How can a binder grip a surface where aromatic rings lie beside both acidic and basic side chains? This site on the kringle domain of human plasminogen poses that problem: covering the rings shields them from water, but any charge buried along the way needs a partner. All structures and binding effects described here are computational predictions, with no experimental measurements behind them.

Target sequence: ECMHCSGENYDGKISKTMSGLECQAWDSQSPHAHGYIPSKFPNKNLKKNYCRNPDRELRPWCFTTDPNKRWELCDIPRC

Starting design, a 72-residue minibinder: GGNMSEEEKFRLIKEIALEEAREILSPEEREKLLEGLDEFAREILERTEEFFEVDPELGREAATRNIKSALR

Folding the sequences together gives this model.
């Protein structure tokens, strides 16, 4: 699976960051509390712990499961 | 409701940009940012305004993420 442009429409299943950390689930508030609530942004496809780009970042990203690293970009192949 | 005004969002984004620049940019790069700060902040606001409309704290986080990536 690959992404177009900044991956704003990426809907794949990569769930690891570029450094290899596992992503936190979007509907979880642990270890990182956040406001990217899937029910508030149904069109952003914030499913499970998949890398997504809900806010026009340069690449898809996720909150990480490392309590010392709030979020990180994901390494998604470009088309 | 209690939404932030466009001017308040713009000012907050500039504050965040300067704070992040202190950690990411060299002194020379910070001088360049200062010269174009308004244009930079306007672009960030255009990318993130919808999140400010939902929640000012969410807007702050989206803007911070965008700023960090843009400065790198």
């Amino acid at each position: 699976e690959c992404m177009h442009c900044s991956g704003e429409n990426y809907d794949g299943k990569i769930s690891k960051t570029m450094s290899g950390l596992e992503c936190q689930a979007w509907d979880s508030q642990s270890p990182h509390a956040h406001g990217y609530i899937p029910s508030k942004f149904p069109n952003k496809n914030l499913k499970k712990n998949y890398c997504r780009n809900p806010d026009r970042e340069l690449r898809p990203w996720c909150f990480t499961t490392d309590p010392n690293k709030r979020w990180e970009l994901c390494d998604i192949p470009r088309c | 409701g209690g939404n932030m005004s466009e001017e308040e969002k713009f000012r907050l984004i500039k504050e965040i940009a300067l704070e992040e620049a202190r950690e990411i940019l060299s002194p020379e790069e910070r001088e360049k940012l200062l010269e174009g700060l308004d244009e930079f902040a306007r672009e960030i606001l255009e990318r993130t305004e919808e999140f400010f409309e939902v929640d000012p704290e969410l807007g702050r986080e989206a803007a911070t993420r965008n700023i960090k990536s843009a400065l790198r």

Each round mutates the working design, the best binder so far, and is judged against it.

## Round 1

What happens with R to E at position 47 and V to E at position 54?

Result: The pair is predicted to be damaging. In the binder's second helix, R47 rests against target R56 and V54 against target F41. With the glutamates, no reliable binding arrangement emerges. Placing a charge beside the F41 ring may be costly, but the two effects cannot be separated. The starting design stays.

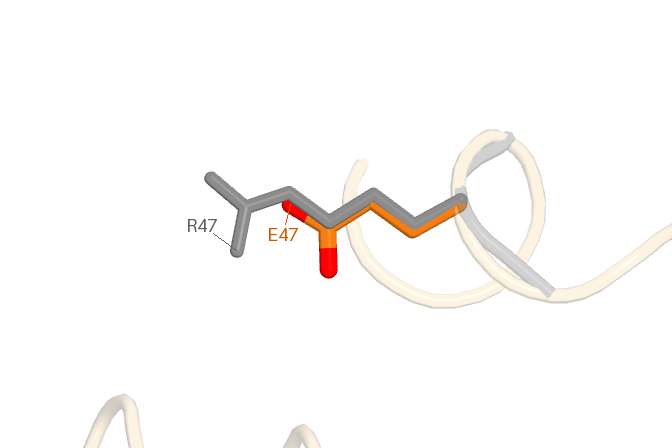
R to E at position 47, with the old binder overlaid on the new pose; old side chains are gray, new ones orange and target residues, wherever drawn, blue. Only one of the repeated predictions is pictured each time, with dashes for its possible hydrogen bonds; the text counts only contacts that most of the models share.

## Round 2

How does the binder take G to H at position 36 with L to E at position 58?

Result: These mutations are predicted to be damaging, and neither is kept. Binder G36 has no steady target contact, while binder L58, in the third helix, covers target G35, Y36 and F41. The mutant cannot be placed with confidence. A carboxylate plausibly suits that nonpolar patch poorly, though the histidine may also contribute.

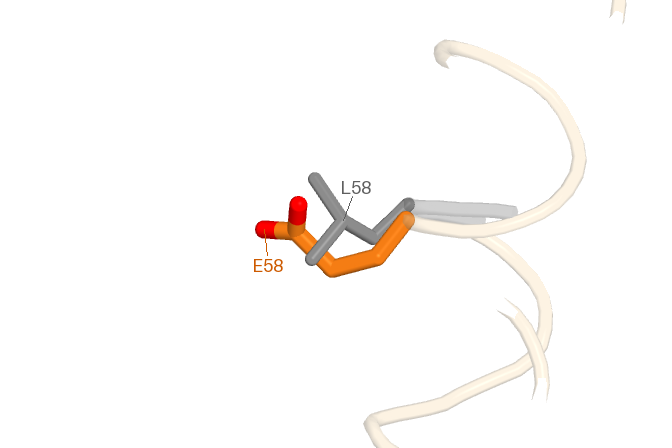
L to E at position 58, with the old binder overlaid on the new pose.

## Round 3

What does N to Y at position 66 do?

Result: Tyrosine is predicted to be damaging. Binder N66, in the third helix, hydrogen bonds to the backbone of target D55, whereas the mutant has no dependable pose. A large, rigid ring may fit badly so close to the target's loop. N66 stays.

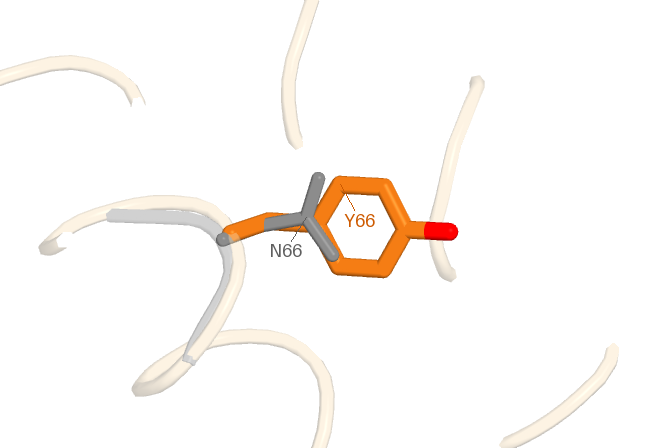
N to Y at position 66, with the old binder superimposed on the new pose.

## Round 4

What about N to E at position 66?

Result: The predicted effect is damaging, so glutamate is dropped. The binder's placement becomes uncertain. One possible reason is that a neutral partner for the target backbone gives way to a negative charge near the acidic target residues D55 and E57.

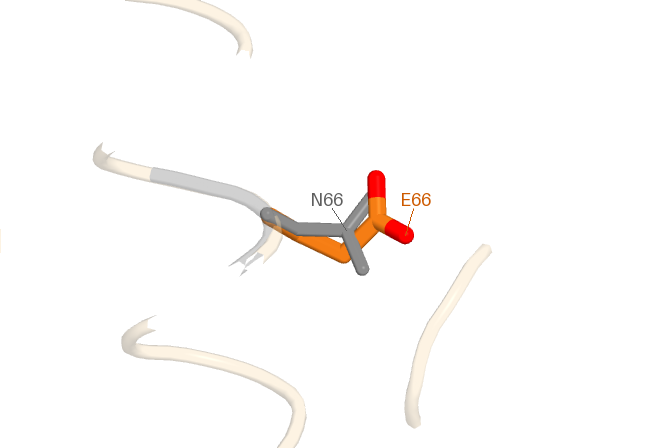
N to E at position 66, with the old binder laid over the new pose.

## Round 5

How does N to Q at position 66 fare?

Result: Glutamine is predicted to be strongly advantageous and joins the working design. It keeps the hydrogen bond to the backbone of target D55 and also lies against target E57. Elsewhere, binder R65 gains a salt bridge to E57 and binder K68 meets target W71, while binder S69 loses touch with target L58. Glutamine is one carbon longer than asparagine and shaped much like glutamate, which suggests that the benefit comes from extra reach without a charge.

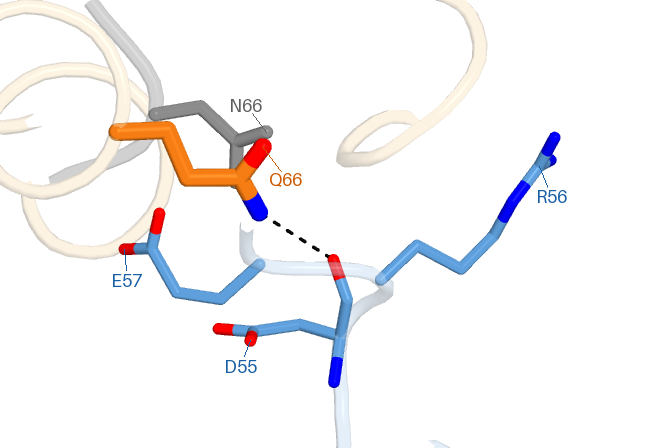
N to Q at position 66, with target D55, R56 and E57.

## Round 6

What follows from F to M at position 51?

Result: The mutation is predicted to be damaging, though with some doubt. Binder F51, in the second helix, touches target Y36, F41, P54 and D55. Methionine retains F41 and D55 but gives up Y36 and P54, so it seems to cover the patch less well in this design. F51 stays.

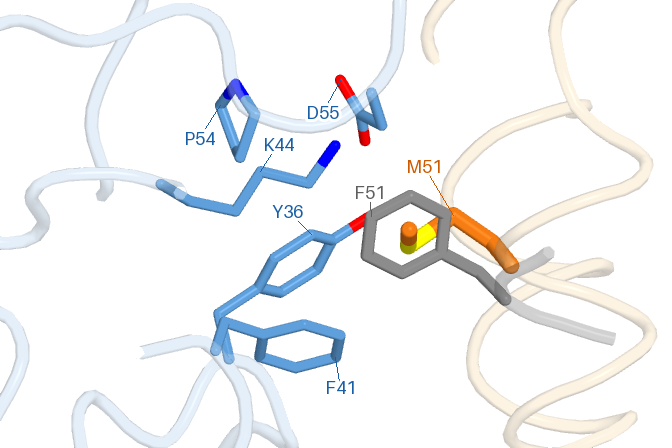
F to M at position 51, with target Y36, F41, K44, P54 and D55.

## Round 7

And F to L at position 51?

Result: Leucine is predicted to be severely damaging and is discarded. No convincing complex replaces the one in which binder F51 meets target Y36 and F41. Hydrophobicity alone appears insufficient, perhaps because the shorter, branched leucine lacks the necessary reach.

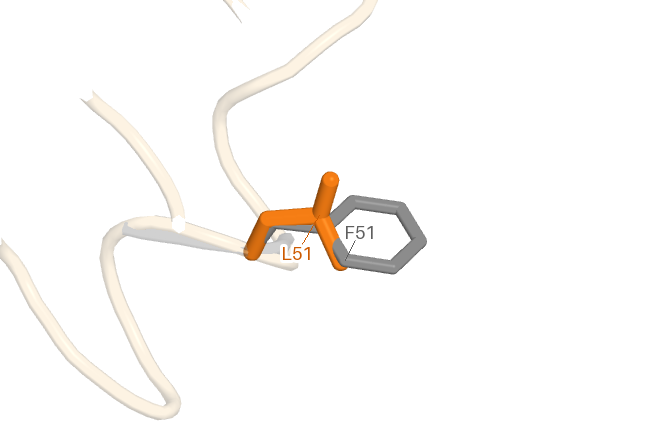
F to L at position 51, with the old binder overlaid on the new pose.

## Round 8

What is the effect of R to Y at position 47?

Result: This swap is predicted to be highly damaging. Binder R47 lies against target R56, and with tyrosine the pose is unreliable. Despite their like charges, arginines can stack against each other, and a stiff aromatic side chain may not reproduce that fit. R47 is retained.

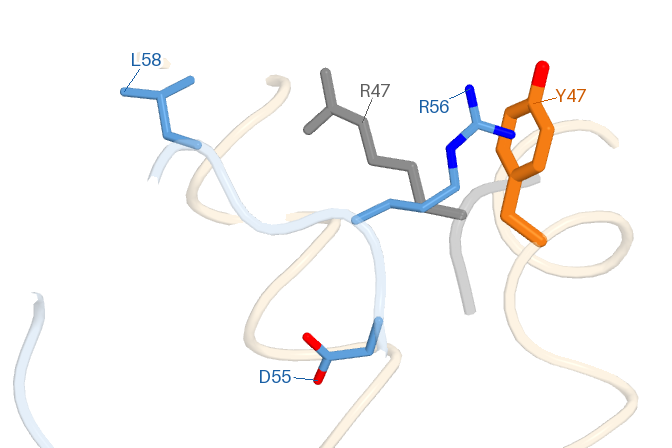
R to Y at position 47, with target D55, R56 and L58.

## Round 9

How does R to Q at position 47 compare with the working design?

Result: Glutamine here is predicted to be strongly damaging, and R47 stays. The contact with target R56 gives way to an ill-defined complex. Since glutamine is polar and flexible, the loss suggests that arginine's length or its flat, charged tip matters.

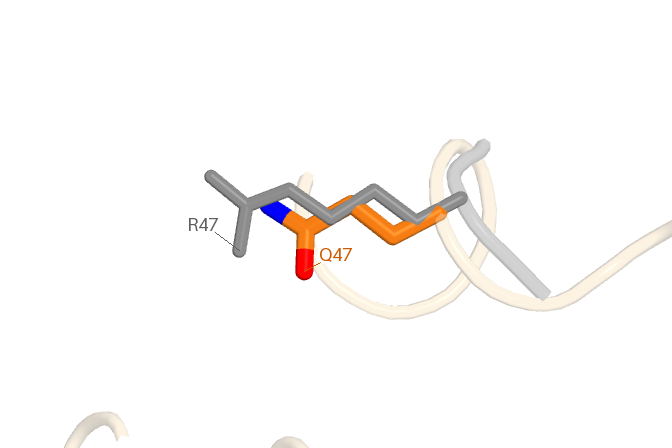
R to Q at position 47, with the old binder superimposed on the new pose.

## Round 10

What comes of L to V at position 58 together with S to T at position 69?

Result: The pair is predicted to be slightly advantageous, and both third-helix mutations are carried forward. Valine covers target G35, Y36 and F41, just as leucine does. Threonine keeps serine's hydrogen bond to target E57 and adds packing against target E57 and L58, plausibly through its extra methyl group. Binder F51, E61 and A62 also pick up contacts with target K44, Y36 and D55, respectively. Neither mutation can be credited alone.

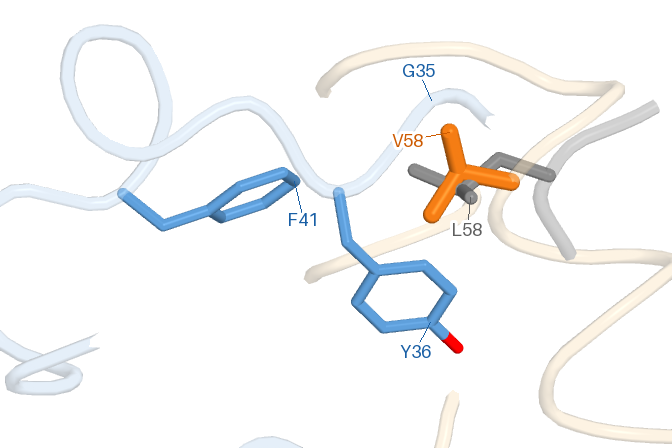
L to V at position 58, with target G35, Y36 and F41.

## Round 11

What do V to Q at position 58 and R to H at position 65 do?

Result: Together they are predicted to be severely damaging, and both are dropped. Binder R65, in the third helix, forms salt bridges with target D55 and E57, hydrogen bonds to Y36 and lies against W61 and W71. Binder V58 covers the patch around target F41. The double mutant finds no trustworthy pose. Histidine is short and mostly neutral, while glutamine brings polarity to a nonpolar contact, so either could be responsible.

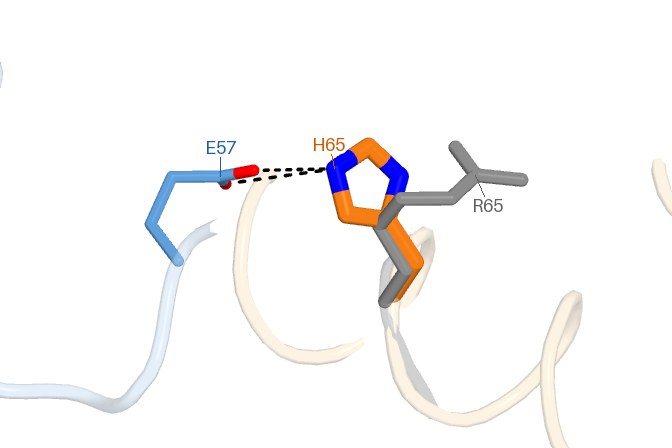
R to H at position 65, with target E57 and the old binder overlaid on the new pose.

## Round 12

What happens with R to A at position 65 alone?

Result: Alanine is predicted to be highly damaging, and the binder can no longer be placed reliably. A methyl group cannot pair with target D55 and E57 and is unlikely to reach the target's tryptophans. This single mutation points to binder R65 as an anchor, and the arginine stays.

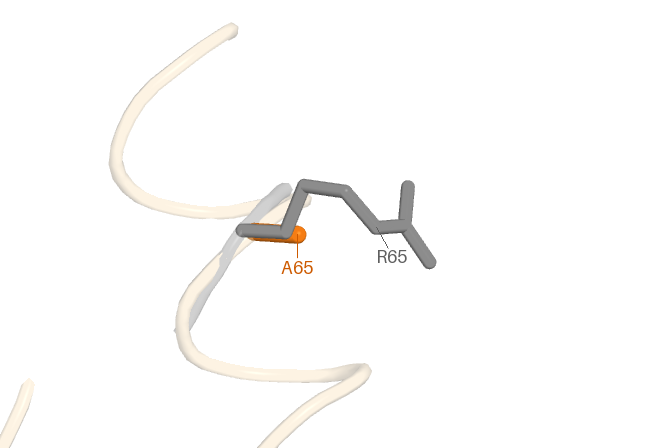
R to A at position 65, with the old binder laid over the new pose.

## Round 13

How about R to F at position 65?

Result: The prediction is a strongly damaging effect, with no well-defined complex. Phenylalanine could in principle pack against target W61 and W71, but it offers neither arginine's salt bridges nor its hydrogen bond. The pocket appears to need charge as well as bulk. R65 is kept.

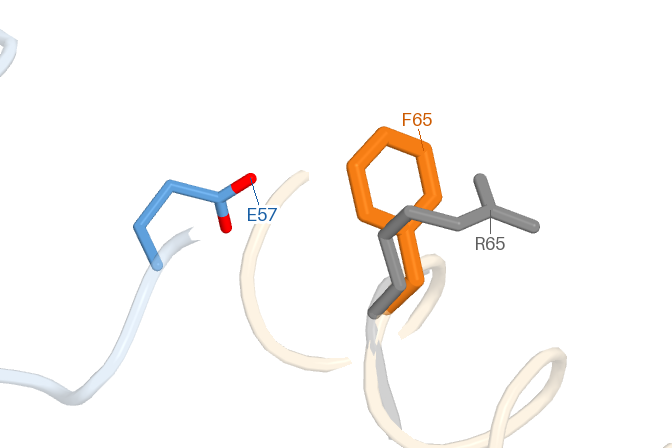
R to F at position 65, with target E57 and the old binder superimposed on the new pose.

## Round 14

What does F to M at position 51 do now that the binder carries V58 and T69?

Result: This time methionine is predicted to be advantageous, and it enters the working design. It holds target Y36, F41 and D55 while giving up K44 and P54, and binder E46 gains a backbone hydrogen bond with target R56. Unlike in round 6, the Y36 contact survives. The smaller valine, which shares this patch, may let methionine settle differently, although the contacts do not fully explain the reversal.

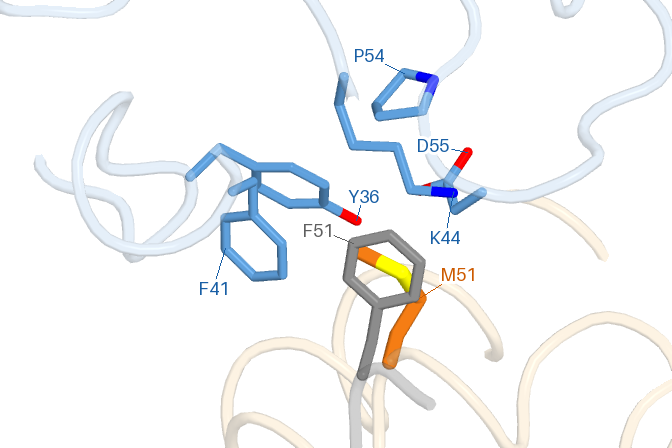
F to M at position 51, with target Y36, F41, K44, P54 and D55.

## Round 15

How does Q to M at position 66 fare?

Result: Methionine is predicted to be tolerated, with essentially no change, so Q66 stays. The hydrogen bond to the backbone of target D55 is replaced by packing along target D55, R56 and E57, and binder M51 loses contact with target Y36. The hydrogen bond therefore seems dispensable when a flexible, uncharged side chain of similar length fills the space.

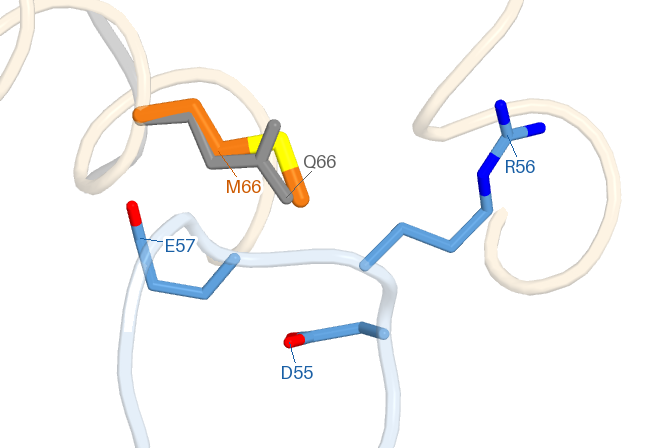
Q to M at position 66, with target D55, R56 and E57.

## Round 16

What is the effect of R to F at position 65 with binder M51 in place?

Result: The mutation is predicted to be severely damaging and is not kept. Arginine links target D55, E57 and Y36 while resting on W61 and W71, whereas phenylalanine yields no credible pose. The change at position 51 apparently does nothing to relieve the need for those polar interactions.

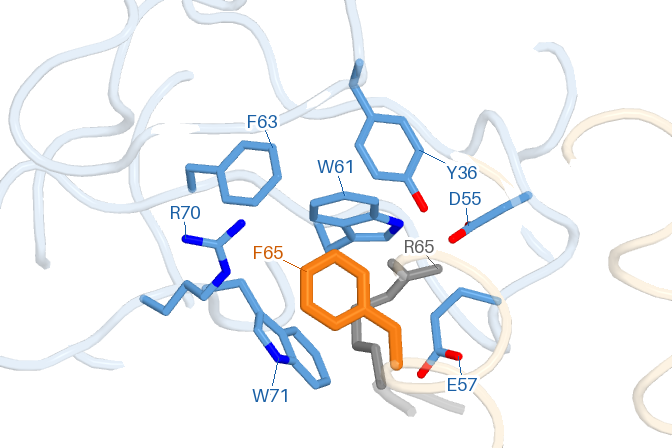
R to F at position 65, with target Y36, D55, E57, W61, F63, R70 and W71.

## What the target wants

The best design overall carries F to M at position 51, L to V at position 58, N to Q at position 66 and S to T at position 69. Together these are predicted to be strongly advantageous over the start, and the interface is modelled with confidence.

Final sequence: GGNMSEEEKFRLIKEIALEEAREILSPEEREKLLEGLDEFAREILERTEEMFEVDPEVGREAATRQIKTALR

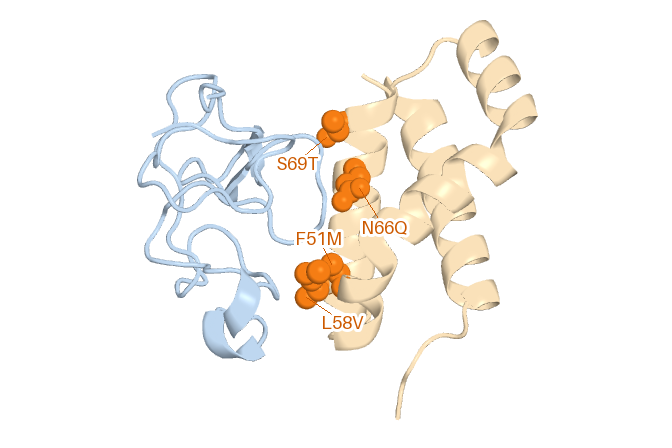
The whole final complex, with the target pale blue, the binder pale orange and side chains that differ from the start as orange spheres.

The predictions favor arginine at binder position 65, where it pairs with target D55 and E57 and rests on W61 and W71. They also favor arginine at position 47, against target R56. Position 66 suits a fairly long, flexible, uncharged side chain such as glutamine or methionine.

Over target Y36 and F41, the favored design places nonpolar side chains: methionine at binder position 51 and valine at 58, with V54 also touching F41. The choice between methionine and phenylalanine at 51 depends on the rest of the binder. Around this core, binder E50, D55 and E61 form modelled salt bridges with target K44, K40 and R70, respectively, though no round tests them.

The predictions argue against replacing either arginine, against leucine at position 51, and against tyrosine or glutamate at 66. Charged or polar side chains at 54 and 58 also look unfavorable, but that evidence comes only from paired mutations.